Fitting a minibinder to DOPA 4,5-dioxygenase

The surface this binder covers begins on a helix, where small and nonpolar side chains lie among charged ones, crosses a long loop, and ends in a cluster of histidines. It belongs to a DOPA 4,5-dioxygenase from Pseudomonadota. The binder is a 64-residue miniprotein that meets it with two helices and a tail.

Target sequence: MTTQPSNTANAAPAARPPVPGAARKVAGYHAHVYFDAQTLEQARALCSEAAARFPLKMGRVHEKPVGPHPDWSCQLAFRAGLFEEIIVWLAMHRAGLVVFIHPVTGNDLIDHRDYAIWMGAVRPLDLSVLSGKDEPVSYEF

Starting binder: QELPPLSDKEYKEYLEMEKLFKKLSPKYFGKPPTKEALINYFLNYLQNKQEEEEGGGEEEEDYI

Folding the sequences together gives this model.
């Protein structure tokens, strides 16, 4: 079954990501481990083990939705060079926890909306709290 | 990473958290806990508890 948009001869499919032609630089990543009251200590253990294994910054374990995140969460922040090792380790050890990963490129909306990586499930982010402004990249890991 | 000196109450909490972490680590990571991971686990718990008692939420504005 074939459908075409009417009256558009060369129209590209809608919903192309708004990635500009120039490559955006990735200074680092955030991985947000999601959980709830029943999995709180599992998530704390996962993030604490990650912090012992890799040179990353482990944030506060939030026991409520904060920012764009619909669930309880804990942020792991790390330099771009650690991406492969940390992401594989998280995938192998998350044991059912949802993990949301995004790069840090200087535009929070693009990072969360267009560059999102999800393990386990996709969760509905509140993107309305994100500015969408390009800002100088200033990362500390 | 090293444990700071602990009060008697904090030490009792440490023992309970150690017991829990020793159950979680083999289950989820396939190995017994490392001392460093256990210390990270406990210090994160203490920090979260202290920040809640002191009216936490300050860092929530930058959490994205």
């Amino acid at each position: 079954m074939t459908t075409q948009p009417s009256n558009t001869a060369n129209a590209a499919p809608a919903a192309r990501p708004p990635v500009p032609g120039a490559a955006r630089k990735v200074a680092g990543y955030h991985a947000h481990v999601y959980f709830d009251a029943q999995t709180l200590e599992q998530a704390r253990a996962l993030c604490s083990e990650a912090a012992a294994r890799f040179p990353l910054k482990m944030g506060r374990v939030h026991e409520k939705p904060v920012g764009p995140h619909p669930d309880w969460s804990c942020q792991l922040a790390f330099r771009a060079g650690l991406f492969e090792e940390i992401i594989v380790w998280l995938a192998m050890h998350r044991a059912g926890l949802v993990v949301f990963i995004h790069p840090v490129t200087g535009n929070d909306l693009i990072d969360h909306r267009d560059y999102a990586i999800w393990m386990g499930a996709v969760r509905p982010l509140d993107l309305s709290v994100l500015s969408g402004k390009d800002e100088p990249v200033s990362y500390e890991f | 990473q090293e444990l700071p000196p602990l009060s008697d109450k904090e030490y009792k909490e440490y023992l309970e958290m150690e017991k829990l972490f020793k159950k979680l680590s083999p289950k989820y990571f396939g190995k017994p806990p490392t001392k460093e991971a256990l210390i990270n686990y406990f210090l994160n718990y203490l920090q979260n508890k202290q920040e809640e008692e002191e009216g936490g939420g300050e860092e929530e504005e930058d959490y994205i």

Every structure here is computer-generated, and every effect on binding is predicted from those structures rather than measured. Each step applies mutations to the incumbent, the best binder so far.

Step 1 combines F29W, N44L and E52Y. Phe29, on the binder's first helix, nestles among the target's Ala45, Leu46, Glu49, Trp89 and His93. On the second helix, Asn44 hydrogen-bonds to target Arg44 and Gly59, while Glu52 sits near the like charge of target Glu63. The prediction: a far worse binder. No reliable pose emerges, so any relief of charge repulsion seems outweighed.

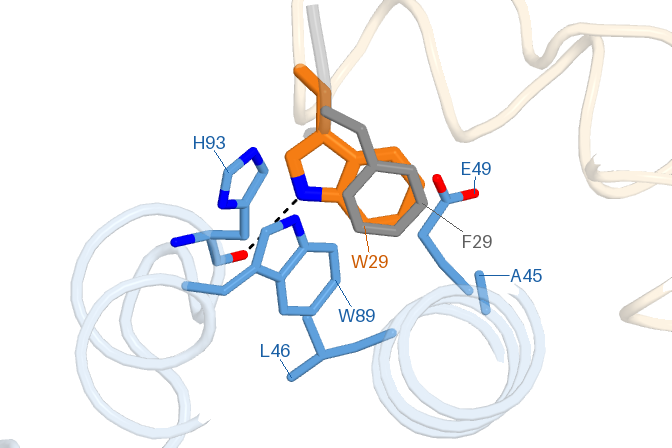
F29W beside target Leu46, Trp89 and His93, with the old side chain gray, the new one orange and target residues blue. Each close-up shows one of several predicted models, with close polar atoms joined by dashes; only those that persist from model to model count as bonds in the text.

Step 2 makes L20F, E60M and Y63Q. First-helix Leu20 touches target Glu41. In the tail, Glu60 forms a salt bridge with target Lys64, and Tyr63 lies among target His32, His62, Val66, His69 and Gln75. What these mutations do to predicted binding is weaken it greatly. The binder cannot be placed with confidence, and losing the aromatic ring is one possible cause.

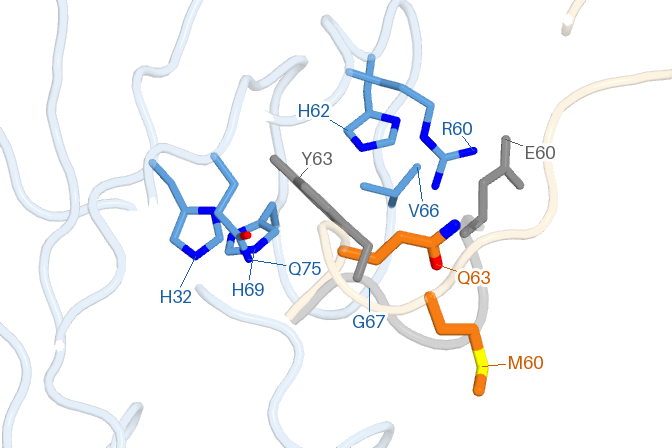
Y63Q and E60M with target His32, His62, Val66 and His69.

Step 3 tries L24A, Y41F and E52K. First-helix Leu24 rests on target Glu41 and Ala45, second-helix Tyr41 hydrogen-bonds to that same glutamate, and Glu52 neighbors target Glu63. When the trio is modeled, the complex is severely destabilized. Its geometry is uncertain, but trimming the leucine and removing the tyrosine hydroxyl could both loosen the same patch.

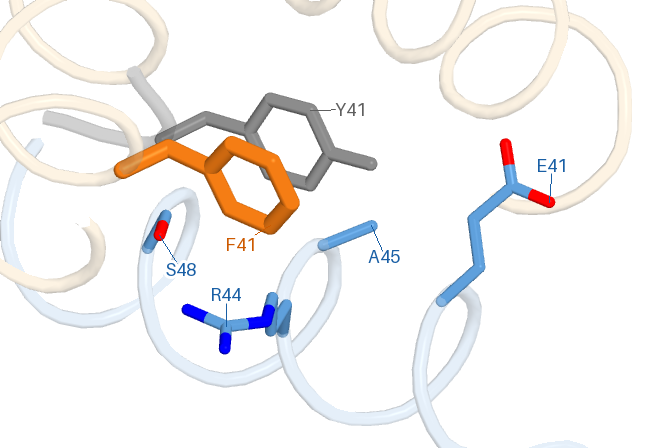
Y41F with target Glu41, Arg44, Ala45 and Ser48.

Step 4 joins F29W to N40D and Y41L. Phe29 sits against target Trp89, while the binder's Asn40 and Tyr41 both hydrogen-bond to target Ser48. The computed verdict: a much poorer binder. With no dependable pose, the damage cannot be traced to any one of these neighbors of the target helix.

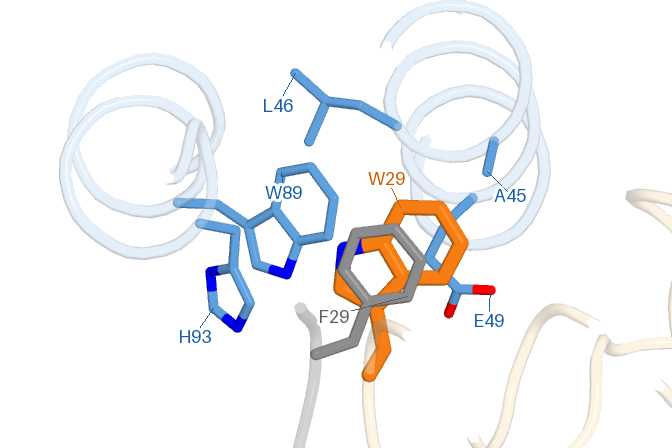
F29W amid target Ala45, Leu46, Glu49, Trp89 and His93.

Step 5 brings Y45R, E60F and Y63F. Second-helix Tyr45 leans on target Arg44, Glu60 pairs with target Lys64, and Tyr63 hydrogen-bonds to target His32 and Ser73. The expected effect on binding is to weaken it sharply. No clear arrangement is found, though putting an arginine beside the target's own plausibly adds repulsion.

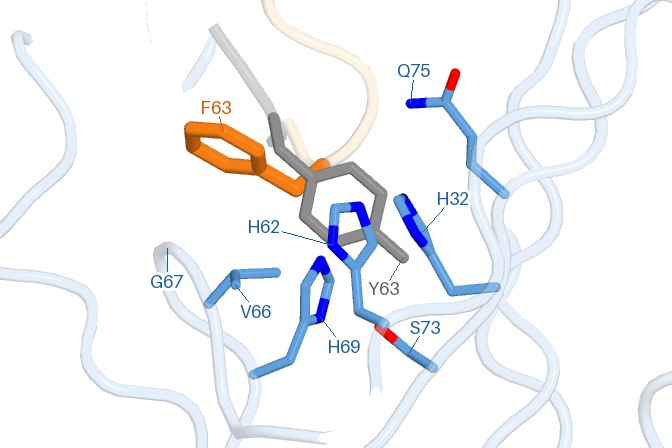
Y63F with target His32, His69, Ser73 and Gln75.

Step 6 makes N40T, N48Y and G57E. On the second helix, Asn40 and Asn48 hydrogen-bond to the target backbone at Ser48 and Val61 respectively; the tail's Gly57 grazes target Arg60. Once modeled, the complex is destabilized. Thr40 now touches target Ala51, Tyr48 lies on target Gly59 and Arg60, and Glu57 finds no lasting partner. Binder Lys31 also loses its salt bridge to target Glu49. Trading polar links for packing may be the cost.

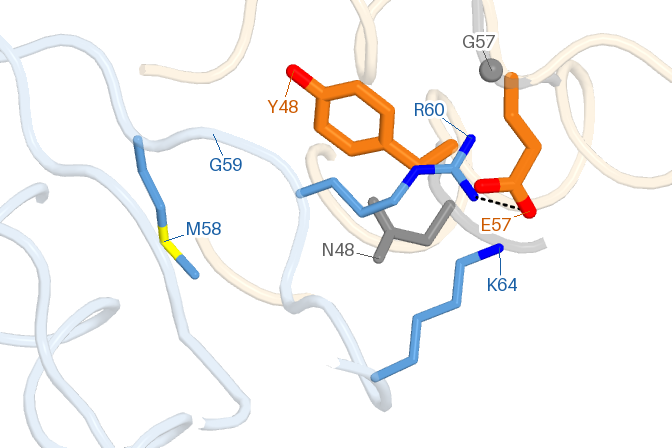
N48Y and G57E near target Gly59 and Arg60, with the old binder laid onto the new pose.

Step 7 tests F29K, A37S and G56Y. Phe29 contacts target Leu46 and Trp89, second-helix Ala37 touches target Glu49, and the tail's Gly56 brushes target Arg60. The forecast: a far weaker binder. The model settles on no pose, perhaps because charged lysine is a poor substitute for a ring in a partly nonpolar pocket.

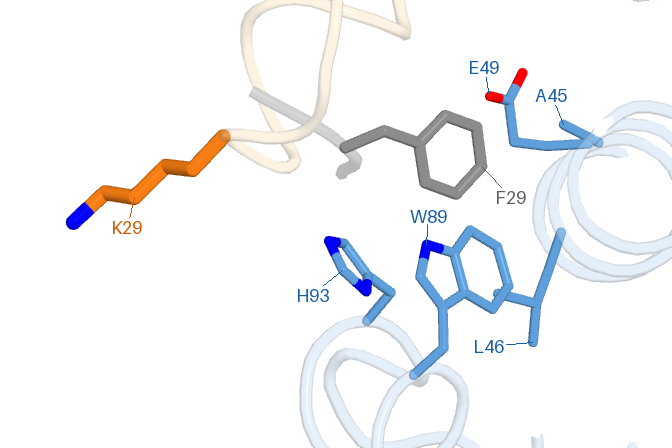
F29K near target Leu46, Glu49 and Trp89, with the variant laid onto the earlier design's pose.

Step 8 introduces N44S, E59D and E61S. Asn44 reaches target Arg44, Met58 and Gly59, whereas neither tail glutamate has a steady partner. What this set does to predicted binding is strengthen it greatly, and all three mutations carry forward in a new incumbent. Ser44 concentrates on target Arg44, packing against it and hydrogen-bonding through both backbone and side chain. Binder Gln47 gains contact with target Arg60, Asn48 with target Glu63, and Ile64 with target Asp108. The smaller serine may let the helix seat better, although the tail mutations could contribute.

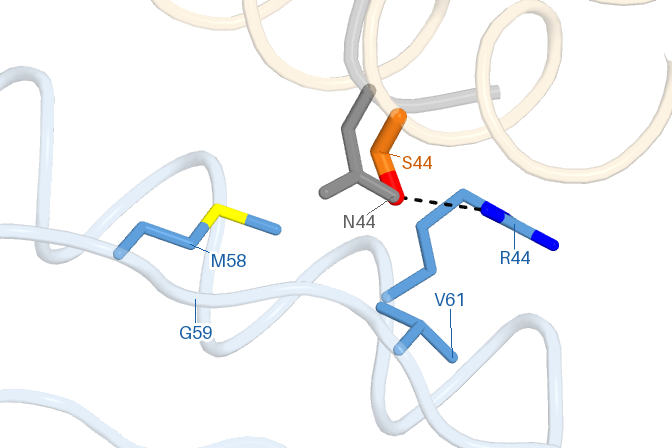
N44S with target Arg44, Met58, Gly59 and Val61.

Step 9 applies L20F, N48S and Y63Q. Leu20 touches target Glu41, Asn48 hydrogen-bonds to target Arg60, Val61 and Glu63, and Tyr63 lies among the target's histidines. In the model, the complex is strongly destabilized. Phe20 keeps the leucine's contact, but the new serine bonds to target Arg44 instead of the loop, and Gln63 reaches only target Val66 and His69. A thinner hold on the loop is a likely explanation.

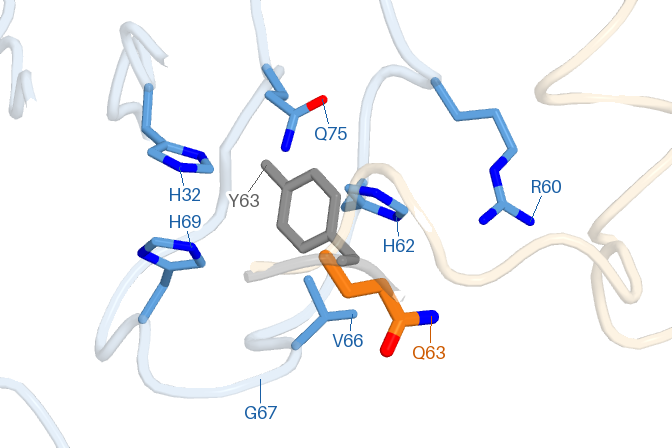
Y63Q with target His32, Val66, His69 and Gln75.

Step 10 combines F29K, N48V and Y63N, replacing the binder's ring beside target Trp89, its amide beside target Glu63 and its ring beside target His62. The predicted result: a much worse binder. There is no trustworthy pose to inspect, possibly because separate parts of the interface are disturbed at once.

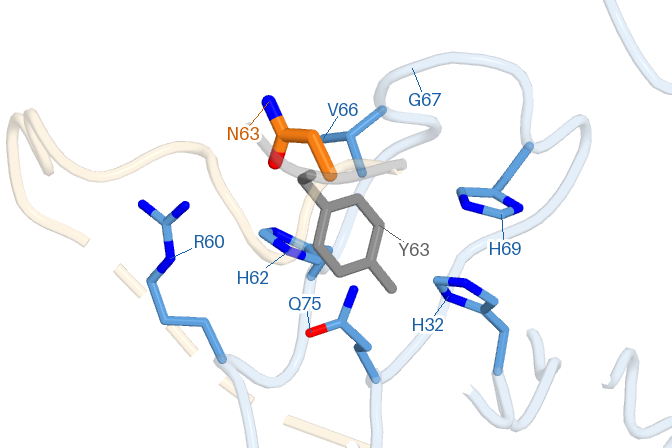
Y63N with target His32, His62, Val66 and His69.

Step 11 makes K19E, K31T and N40A. First-helix Lys19 has no regular target contact, Lys31 pairs with target Glu49 from the loop between the helices, and Asn40 bonds to the backbone of target Ser48. Their computed effect is to weaken binding substantially. Glu19 stays unengaged, Thr31 hydrogen-bonds to target Arg53, and Ala40 merely touches the target serine. The missing salt bridge and backbone bond probably matter.

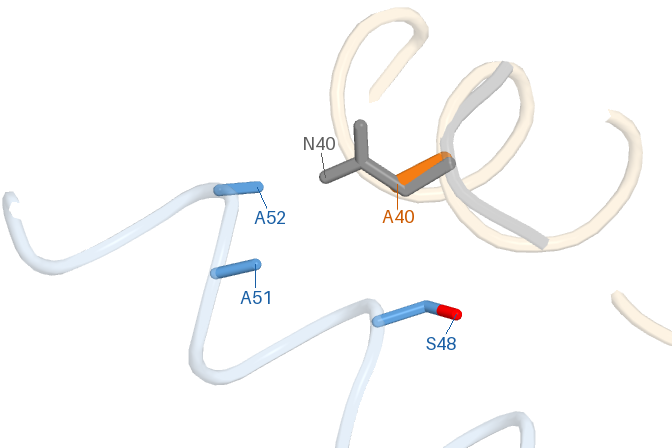
N40A with target Ser48, Ala51 and Ala52.

Step 12 tries F29L, K31Y and N40D, where the incumbent contacts target Trp89, Glu49 and Ser48 respectively. When these are modeled, the complex is heavily destabilized. Leu29 no longer reaches target Ala45 or Trp89. Tyr31 hydrogen-bonds to that tryptophan but cannot form a salt bridge, and Asp40 loses the bond to the target backbone. Aspartate lacks asparagine's hydrogen-bond donor, which may explain part of the loss.

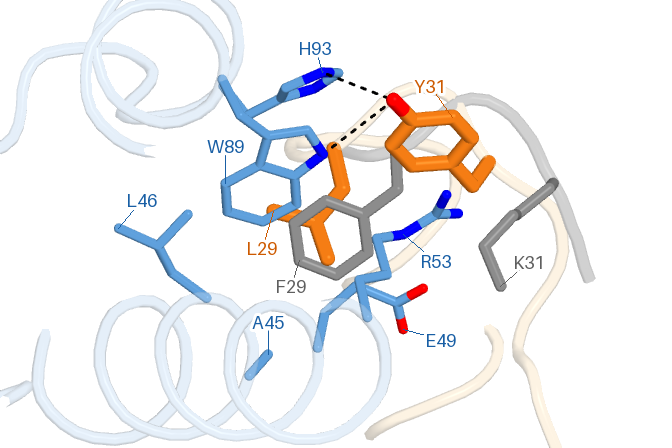
F29L and K31Y with target Glu49, Arg53, Trp89 and His93.

Step 13 brings S44M, E51S and E60Y. Ser44 holds target Arg44, while second-helix Glu51 and the tail's Glu60 form salt bridges with target Arg60 and Lys64 respectively. The prediction: a far poorer binder. Met44 switches to target Met58, Ser51 loses steady contact, and Tyr60 only skims target Arg60. Giving up those links to the arginines seems costly.

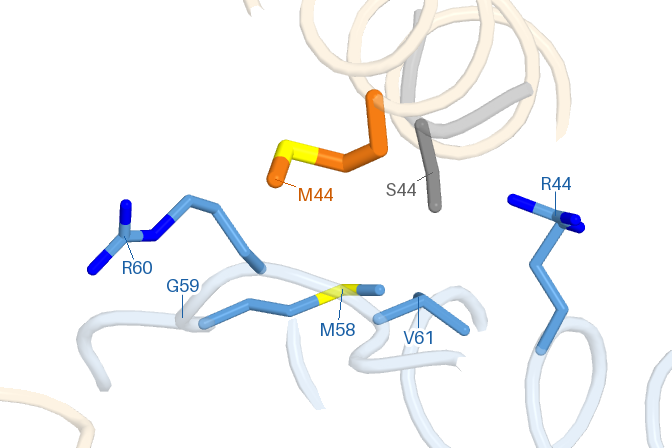
S44M with target Arg44, Met58 and Arg60.

Step 14 tests F29W, E36D and A37M. Phe29 occupies its pocket by target Trp89, and on the second helix Glu36 touches target Ala52 and Ala37 target Glu49. What the mutations do to modeled binding is weaken it greatly. Trp29 bonds to the backbone of target His93 but loses target Glu49 and Trp89. Asp36 hardly reaches its partner, and Met37 spreads over target Ala45, Ser48 and Glu49. The added bulk may unseat the helices.

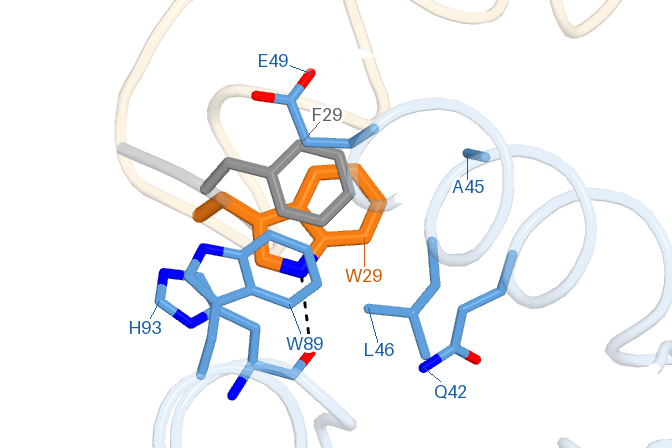
F29W with target Ala45, Leu46, Trp89 and His93.

Step 15 makes E18K, P26I and E60V. First-helix Glu18 and Pro26 have no steady target contacts; Glu60 touches target His62 and Val66 and pairs with target Lys64. When this variant is modeled, the complex is stabilized, and all three mutations join the incumbent. Lys18 and Ile26 remain unengaged, and Val60 just brushes target Arg60. The tail rearranges, however: binder Asp62 gains target Gly59, Arg60 and His62, while Tyr63 leaves target His32. That shift may help, as may removing a proline from a helix, but the contacts cannot decide.

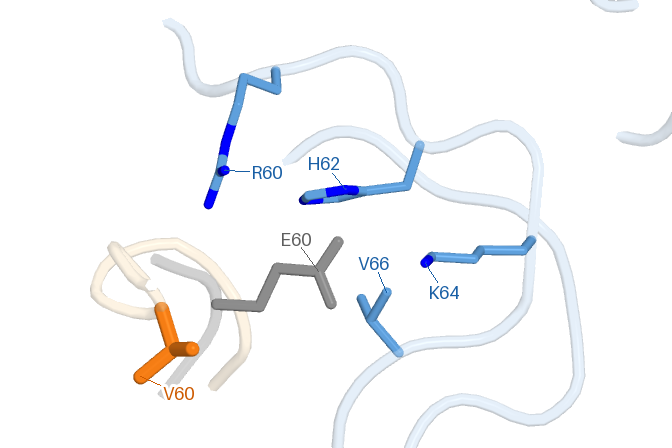
E60V with target Arg60, His62, Lys64 and Val66.

Step 16 introduces F21E, L24N and Y45D. First-helix Phe21 and Leu24 cover target Ala45, and Tyr45 rests on target Arg44. The computed outcome: a far worse binder. No convincing pose remains. Polar replacements presumably strip away nonpolar packing, and the new acids may be repelled by the target's nearby glutamates.

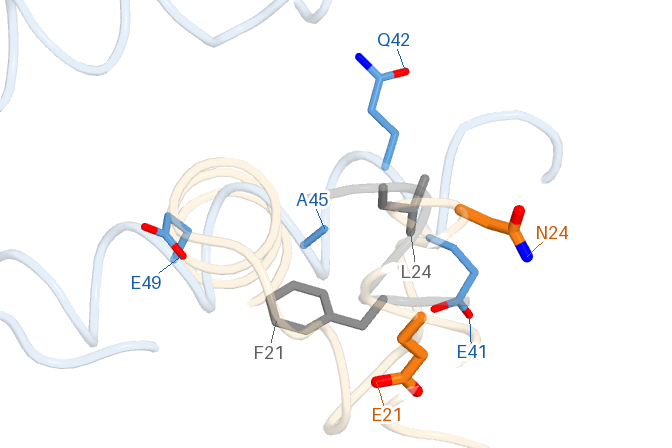
L24N and F21E near target Glu41 and Ala45, with the variant laid onto the earlier design's pose.

Step 17 combines A37Q, E51Y and I64Y. Ala37 touches target Glu49, Glu51 pairs with target Arg60, and the terminal Ile64 lies against target Pro68 and Leu130. The predicted effect is to weaken binding sharply. Gln37 hydrogen-bonds to target Glu49, but binder Asn40 loses target Ser48. Tyr51 trades the salt bridge for contact with target His62, and Tyr64 keeps the packing but drops a backbone bond to target His112. Larger side chains apparently fail to repay the polar links lost.

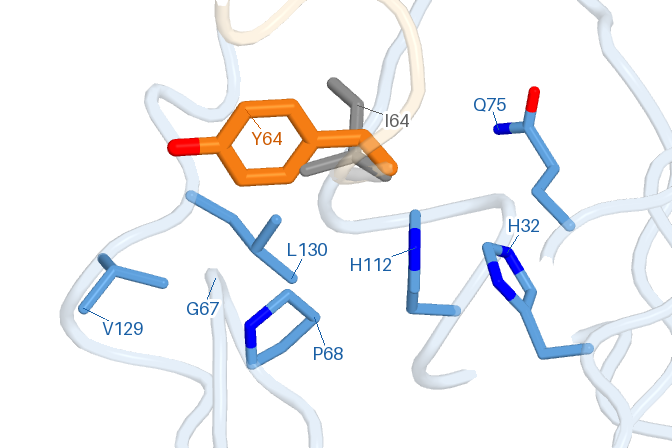
I64Y with target Gly67, Pro68, His112 and Leu130.

Step 18 applies K12E, S44N and S61E, the latter two restoring starting residues. First-helix Lys12 has no stable target partner, Ser44 grips target Arg44, and Ser61 lightly touches target Lys57 and Gln75. Once modeled, the complex is greatly destabilized. Neither new glutamate engages the target. Asn44 still bonds to the arginine and regains target Met58, but lacks serine's backbone bond, and Asn48 loses target Glu63. This fits a preference for serine at binder position 44, without isolating it.

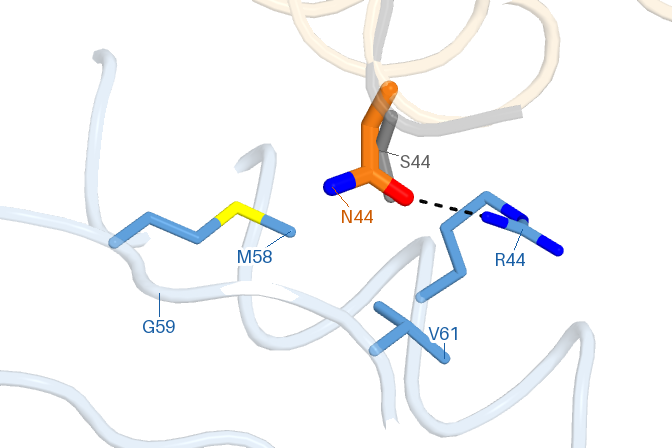
S44N with target Arg44, Met58, Gly59 and Val61.

The best design is the incumbent from step 15, carrying E18K, P26I, N44S, E59D, E60V and E61S. It has a confidently modeled interface and is predicted to bind far better than the start.

Final binder: QELPPLSDKEYKEYLEMKKLFKKLSIKYFGKPPTKEALINYFLSYLQNKQEEEEGGGEDVSDYI

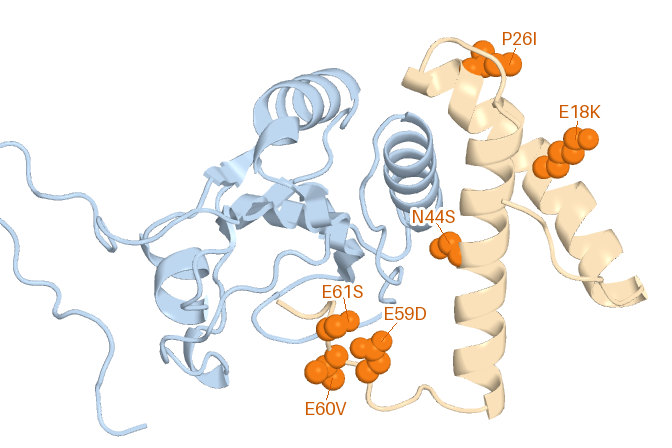
The final complex, with the target pale blue, the binder pale orange and side chains that differ from the start as orange spheres.

Against the target's helix, the predictions favor a nonpolar, aromatic binder face: Phe21 and Leu24 over target Ala45, Tyr41 and Tyr45 along target Arg44, and Phe29 beside target Trp89. Compact residues suit the neighboring binder positions, with alanine at 37, asparagine at 40 to bond to the target backbone, and serine at 44. Lys31 and Glu51 supply opposite charges for target Glu49 and Arg60. Farther along, the favored binder holds the target loop with polar Asn48, acidic Asp62 and aromatic Tyr63, and offers the backbone of Ile64 to the histidines. The salt bridge from binder position 60 appears dispensable.

The predictions disfavor sets that replace Phe29 or Tyr63, make the helical face polar, enlarge binder positions 37 or 44, or remove the asparagines at 40 and 48. Because the mutations always come in groups, these are preferences inferred from combinations, and no single position's contribution is established.